# Side-chain substitutions in a minibinder against a Clostridium DUF488 protein

A surface of loops and helices rich in lysine and tyrosine poses a mixed chemical problem. Its charged and hydroxyl groups need water or polar partners, while the rings and carbon chains that carry them can be buried. The site considered here, on a DUF488 domain-containing protein from Clostridium, is such a surface.

Target sequence: MDRRVIYTIGHSNYSLETLNEMIKKYNIDVIVDVRGTPYSKYNIQYNLNVIRENLKQFGLSYIYMGKEFGAQREKREYYINEGYADFKKVVKDDKFKKGIERLKDGCDKGYTICLLGAKQNPIECHRFALVALALEKEGFEVKNIVHSGEIKSNYELEEELIDRYFDRNDINFYSILEGEKSREEYLNESIEKMNREIGFRLEKLKEKGYKL

Starting design, a helical minibinder of 75 residues: GLSEEEKKQKQIKMAARQIMAEAKQIIAEGKEENKDELKLVLGNLNEDKDDFKAQLSDEERAELDALLKVHEKMN

The two are predicted to dock like this:
């Protein structure tokens, strides 16, 4: 069997018409929503009940999988001491693993799946750093639809993420003495920095009224 | 036309009414299988409650407060 393919997109403030135009050229059948909080006071076209109903007019199925793939967890063990969800721990959650198996099953049944996150830029969103990277480790080819409507690979986005935090071309006295970091080391450190910036905050659960 | 601020306020009001209606519908259906969805909807109402209350009438605020009590009891 050929490699499983999955798409991702960030909804930003796009109209649902615009979203459909961006994805229809890739023959997407199913939108899988990975947002932990599928409600927006500003982009109400993406609120759960609205998007679920209105995607039908485009022949798209909608599945909410934010419990599986959202960064939010309801147990403190998934949070580091600074109070944000640790992506390395979230990927080990049974709900996350079951979500991966459900996506594999959908692909094997012939559905073309696109993951839906909120942020336009994938390197600012958990859909890339948490979900897309985990899927690649599970053997998926991930095709990230960006604002232009074109595809970027996970590799291309990893390069952009590293360049966000590091200047790998800055050779100086200290880098010569300490040795050059591998790409894998740069990537891991970049993911850790991104996770600190965007990881779901424990205090945000309290604002939602959850008790931990 | 409306200013950008007035458009945002109108969107917040519409979002509050829409999310409250969804919560009331889930409660009225009373299905155990929808319990997690209800928790999610009510959690989002609680997160933005001050913004919603700022745009709602006194009668709507009372309805919101009643829904927030359901959320509190669930958690």
């Amino acid at each position: 069997m050929d490699r499983r393919v999955i798409y991702t997109i960030g909804h930003s403030n796009y109209s649902l018409e615009t979203l459909n135009e961006m994805i229809k050229k890739y023959n997407i059948d199913v939108i899988v929503d990975v947002r932990g909080t599928p409600y927006s006071k500003y982009n109400i076209q993406y609120n759960l009940n609205v998007i679920r109903e209105n995607l039908k007019q485009f022949g798209l199925s909608y599945i909410y999988m934010g419990k599986e793939f959202g960064a939010q967890r309801e147990k403190r063990e998934y949070y580091i001491n600074e109070g944000y969800a640790d992506f390395k721990k979230v990927v080990k959650d049974d709900k996350f693993k079951k979500g991966i198996e459900r996506l594999k099953d959908g692909c094997d049944k012939g559905y073309t799946i696109c993951l839906l996150g909120a942020k336009q830029n994938p390197i600012e969103c958990h859909r890339f750093a948490l979900v897309a990277l985990a899927l690649e480790k599970e053997g998926f080819e991930v095709k990230n639809i960006v604002h232009s409507g074109e595809i970027k690979s996970n590799y291309e986005l990893e390069e952009e993420l590293i360049d966000r935090y590091f200047d790998r071309n800055d050779i100086n006295f200290y880098s010569i003495l300490e040795g050059e970091k591998s790409r894998e080391e740069y990537l891991n450190e970049s993911i850790e920095k991104m996770n600190r910036e965007i990881g779901f905050r424990l205090e945000k659960l309290k604002e939602k009224g959850y008790k931990l | 036309g409306l200013s950008e601020e007035e458009k945002k306020q109108k969107q917040i009001k519409m979002a509050a009414r829409q999310i409250m209606a969804e919560a009331k519908q889930i409660i009225a259906e009373g299905k155990e299988e929808n319990k997690d969805e209800l928790k999610l909807v009510l959690g989002n109402l609680n997160e933005d409650k001050d913004d919603f209350k700022a745009q709602l009438s006194d009668e709507e605020r009372a309805e919101l407060d009643a829904l927030l009590k359901v959320h509190e009891k669930m958690n």

Each round makes one substitution in the running best and compares the two designs. The structures, and the outcomes judged from their interfaces, are computational predictions rather than measurements.

## Round 1: N75E

Replacing the binder's C-terminal asparagine with glutamate gives a design that ranks worse than the start. The substitution puts a negative charge on the terminal loop. Neither design can be placed reliably on the target, so contacts cannot explain the drop. The starting design remains the running best.

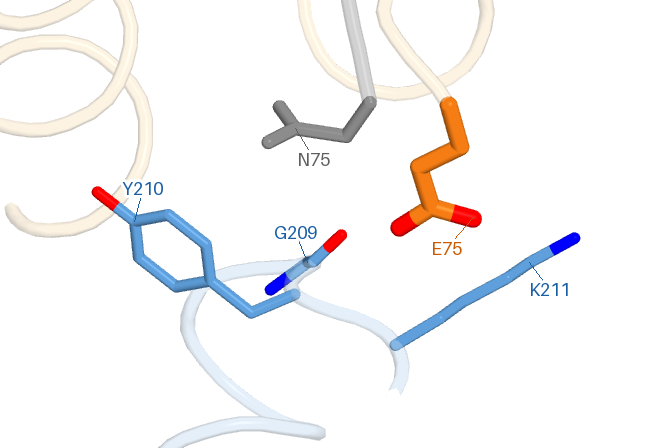
N75E with target G209, Y210 and K211, showing the old side chain in gray, the new one in orange and target residues in blue. Here and below, any dashes link polar atoms that lie close in one sampled model; the text goes by what most predictions agree on, which may be fewer bonds.

## Round 2: H71F

H71F, in the binder's third helix, ranks about the same. Phenylalanine keeps a flat ring but lacks the hydrogen-bonding nitrogens of histidine. The binder's placement is uncertain with either residue, so the tie says little about what this position needs, and H71 stays.

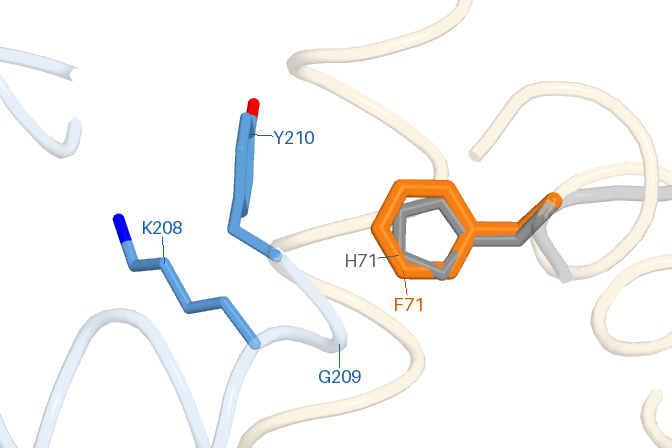
H71F with target K208, G209 and Y210.

## Round 3: K8I

With K8I in the first helix, the design ranks worse. A flexible, charged side chain gives way to a hydrophobic one that branches close to the backbone. There is no dependable model of either complex to show which property matters, and K8 is retained.

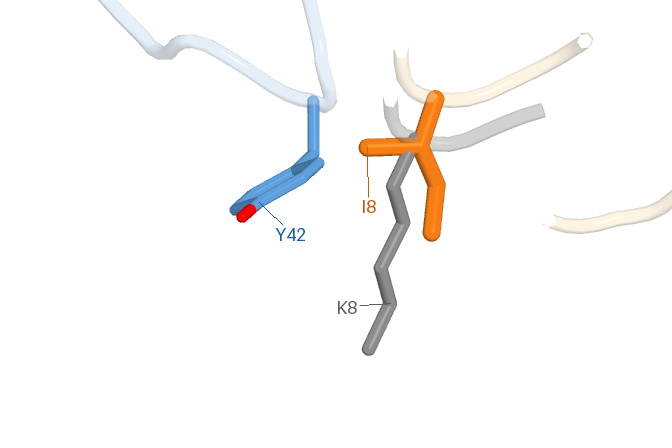
K8I with target Y42.

## Round 4: D48V

The second-helix substitution D48V ranks worse and is dropped. Valine removes a negative charge, and its branched shape is only moderately suited to a helix. Either could contribute, but the binder still has no settled position from which to read contacts.

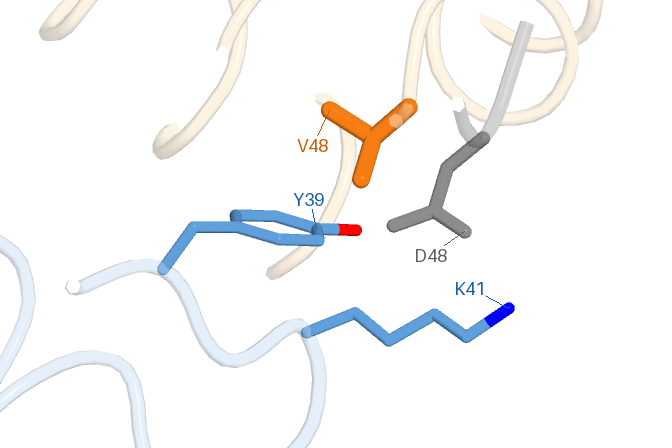
D48V with target Y39 and K41.

## Round 5: E22H

E22H, in the first helix, ranks far better and becomes the running best. The binder now takes up a well-defined position, with H22 resting against target Y39 and N49.

A largely neutral imidazole ring can lie against a tyrosine and remain compatible with a neighbouring amide, whereas a glutamate is costly to withdraw from water. This may explain the gain, although the glutamate's own contacts are unknown.

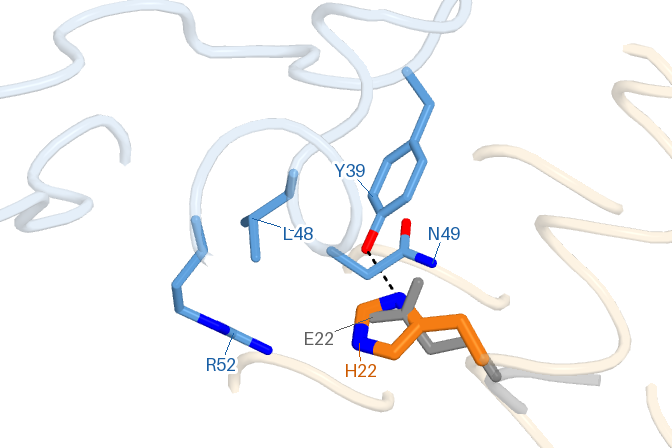
E22H with target Y39, L48, N49 and R52.

## Round 6: V41M

The ranking is essentially unchanged by V41M in the second helix. Binder V41 touches target Y39, and methionine does likewise. The longer side chain is flexible and can presumably offer the ring a similar nonpolar surface, but it reaches no new partner. The running best keeps valine.

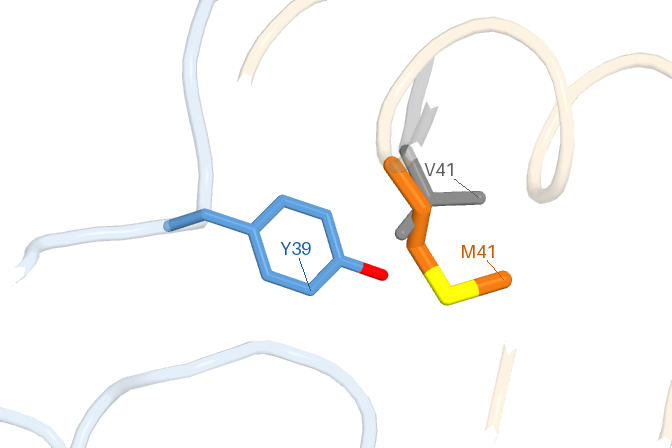
V41M with target Y39.

## Round 7: H71Y

H71Y ranks far worse than the running best. Binder H71 hydrogen-bonds to the backbone of target K208 and lies against target Y210. Tyrosine keeps that hydrogen bond but leans on K208 instead of Y210.

Other contacts shift too. Binder K39 loses its salt bridge with target E74 and its backbone hydrogen bond to Y210, and the backbones of binder E47 and target E207 are no longer hydrogen-bonded. Binder N44 gains a hydrogen bond to the backbone of target Y39, apparently too little compensation. The longer side chain may displace this part of the interface. Phenylalanine was neutral here, but in a design with no settled interface to disturb. H71 is kept.

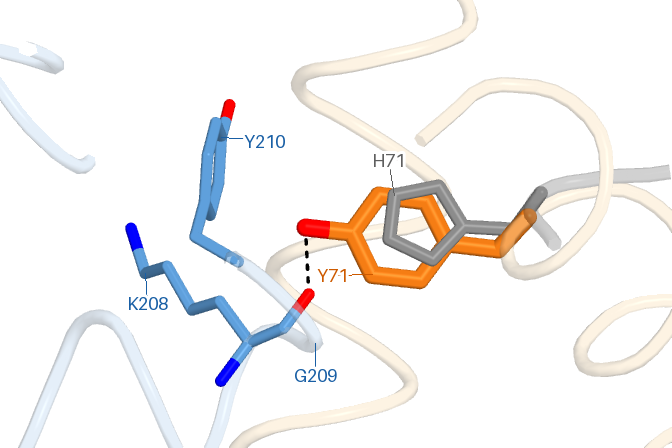
H71Y with target K208, G209 and Y210.

## Round 8: K10A

The K10A variant ranks level with the running best. Neither lysine nor alanine at this first-helix position makes lasting contact with the target, which is consistent with little effect from removing the charge. The substitution is not carried forward.

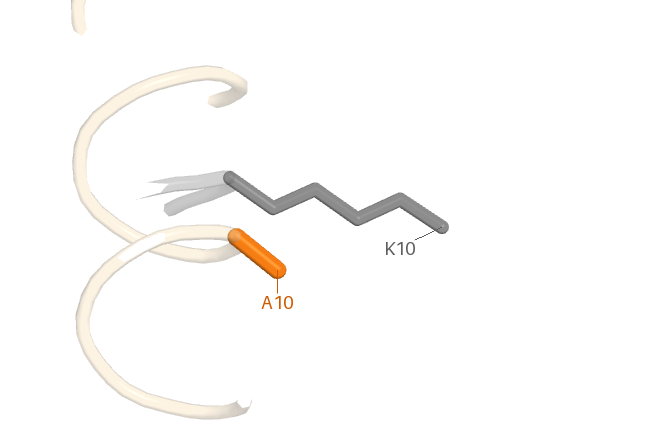
K10A, with no target residue near enough to be drawn.

## Round 9: V41W

With V41W, the design ranks far worse. Binder V41 sits against target Y39, whereas the tryptophan variant can no longer be placed reliably at all. Since methionine is tolerated, the likely obstacle is the broad, rigid indole, which cannot bend into a confined space. Valine stays.

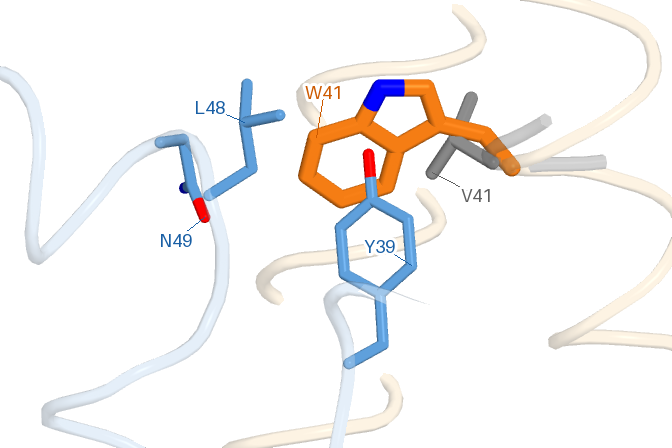
V41W with target Y39, L48 and N49.

## Round 10: I19L

I19L, in the first helix, ranks better and joins E22H in the running best. Both isomers contact target Y39, so the gain is not explained by a new partner. Leucine branches one carbon farther from the backbone, which may fit the tyrosine ring more closely, and it is also generally more favorable in a helix.

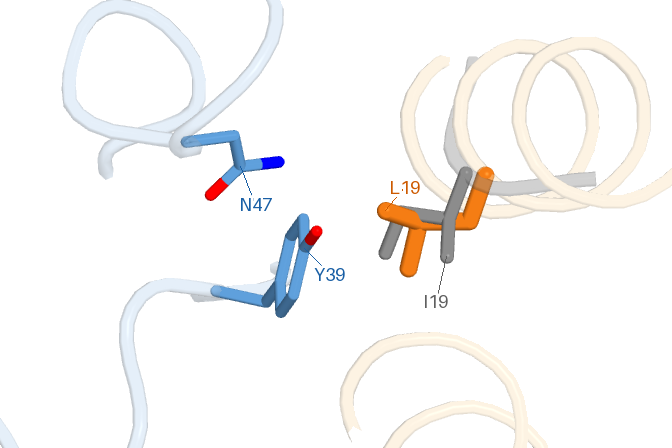
I19L with target Y39 and N47.

## Round 11: N34D

N34D leaves the ranking about where it was. It turns an amide in the second helix into a carboxylate of similar size, and neither engages the target consistently. The added negative charge finds no steady partner despite the site's many lysines, and the binder keeps N34.

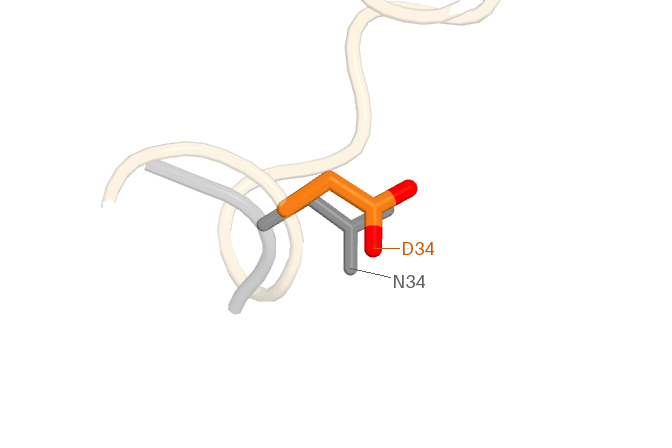
N34D, with no target residue close enough to appear.

## Round 12: L40Y

The second-helix variant L40Y ranks far worse. Binder L40 nestles against target P38 and Y64, whose rings offer a nonpolar surface suited to leucine. With tyrosine, the arrangement of the complex becomes uncertain. The longer, stiffer side chain may not fit, or its hydroxyl may be buried without a partner. L40 is retained.

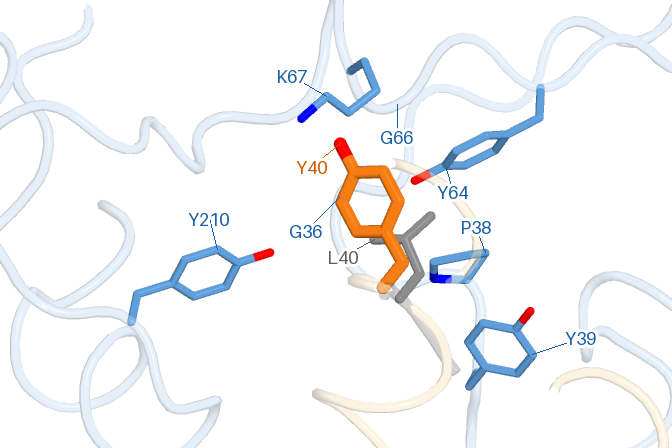
L40Y with nearby target residues, including P38, Y39, Y64 and K67.

## Round 13: N44F

With N44F in the second helix, the design ranks far better. Binder N44 touches only target Y39, while phenylalanine spreads along the target loop across T37, Y39, S40 and K41. In the first helix, binder Q11 also comes to rest against target Y42.

The ring probably covers loop surface that the small amide leaves open, without burying polar atoms of its own. The added Q11 contact suggests that the neighbouring helix also sits more snugly. The running best now carries E22H, I19L and N44F.

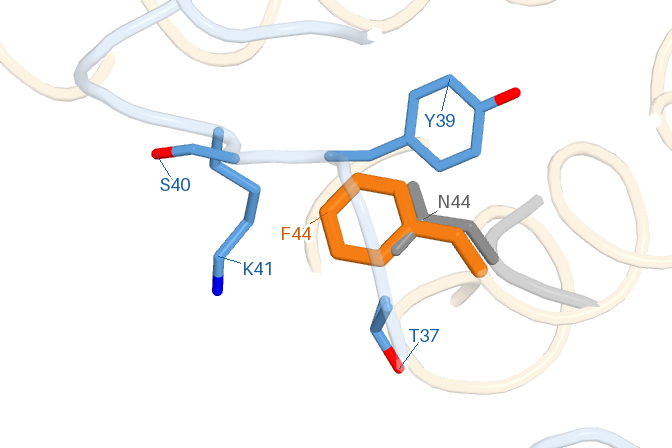
N44F with target T37, Y39, S40 and K41.

## Round 14: V41W

V41W, now made alongside binder L19 and F44, again ranks far worse. The valine's contact with target Y39 once more gives way to a complex with no dependable arrangement. The same result in both backgrounds supports the inference that this position lacks room for an indole, and the running best is unchanged.

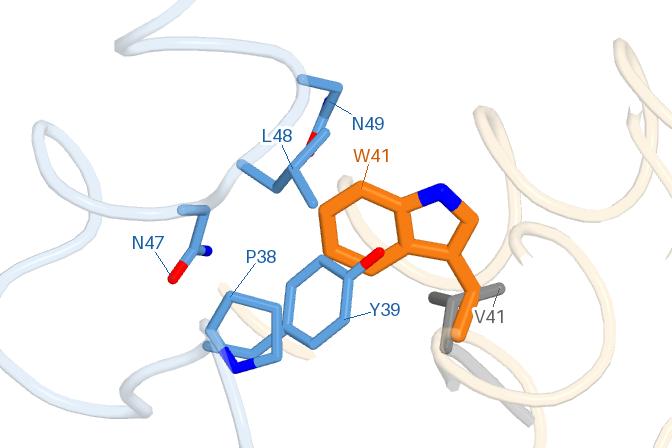
V41W laid onto the earlier design's pose, with target P38, Y39, N47, L48 and N49.

## Round 15: D51Q

D51Q, in the second helix, ranks on a par with the running best. Binder D51 forms a salt bridge with target K41, and glutamine replaces it with a hydrogen bond to the same lysine. A neutral polar partner seems sufficient, perhaps because binder D48 still supplies a negative charge nearby. D51 stays.

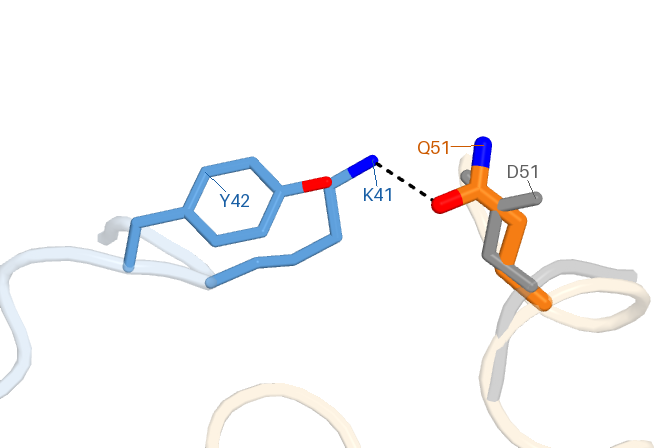
D51Q with target K41 and Y42.

## Round 16: D48A

D48A makes no appreciable difference to the ranking and is not adopted. Binder D48 both lies against target K41 and pairs with its charge. Alanine keeps the close contact but loses the salt bridge, and binder I12 no longer touches that lysine.

Binder D51 may cover the charge, while alanine's preference for helices may offset the losses. Valine, which ranked worse here, lacks that preference, although it was tested before the binder had a defined position.

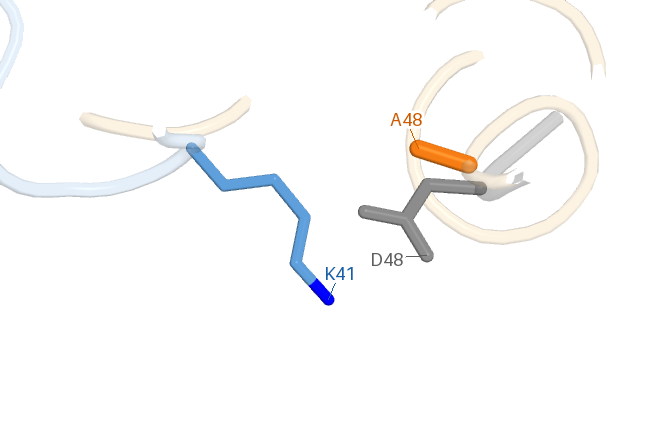
D48A with target K41.

## Round 17: Q11R

The first-helix substitution Q11R ranks about the same. Binder Q11 rests on target Y42 and hydrogen-bonds to its backbone, while arginine keeps the surface contact without the bond. That bond may be worth little in competition with water, or the longer side chain may make up for it. Q11 is retained.

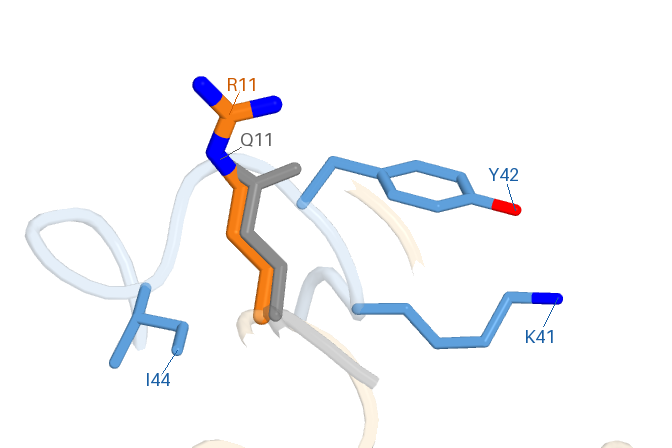
Q11R with target K41, Y42 and I44.

## The design with I19L, E22H and N44F

The best design overall carries these three substitutions, ranks far better than the start and has a confidently predicted interface.

Final sequence: GLSEEEKKQKQIKMAARQLMAHAKQIIAEGKEENKDELKLVLGFLNEDKDDFKAQLSDEERAELDALLKVHEKMN

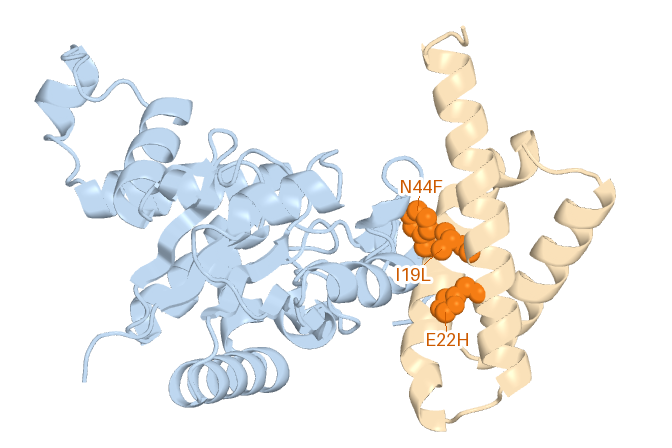
The final complex, with the target in pale blue, the binder in pale orange and side chains that differ from the start as orange spheres.

## What this target wants from a binder

The predictions favor close, uncharged packing around target Y39, which every adopted substitution touches. In the binder this means histidine at 22, leucine at 19 and phenylalanine at 44, where the ring extends along the target loop. Beside them, aliphatic residues are preferred: leucine at 40 against target P38 and Y64, and valine or flexible methionine at 41.

Polar and mixed contacts surround this centre. Target K41 is flanked by binder I12, A15, F44 and F52 and paired with binder D48 and D51, either of which can lose its charge individually, to alanine and glutamine respectively. Binder K8, Q11 and I12 cover target Y42. Histidine is favored over tyrosine at binder position 71, beside target K208 and Y210. The model also pairs binder D36 with target K67, binder E37 with target R52, binder K39 with target E74, and binder E47 with target K204 and K208, although no round tests those positions directly.

The predictions disfavor tyrosine at binder positions 40 and 71 and tryptophan at 41, and show no gain from the charge changes at 10 and 34, which lack steady target contact. Added bulk appears to help where there is target surface left to cover, and is best avoided where a smaller side chain already fits.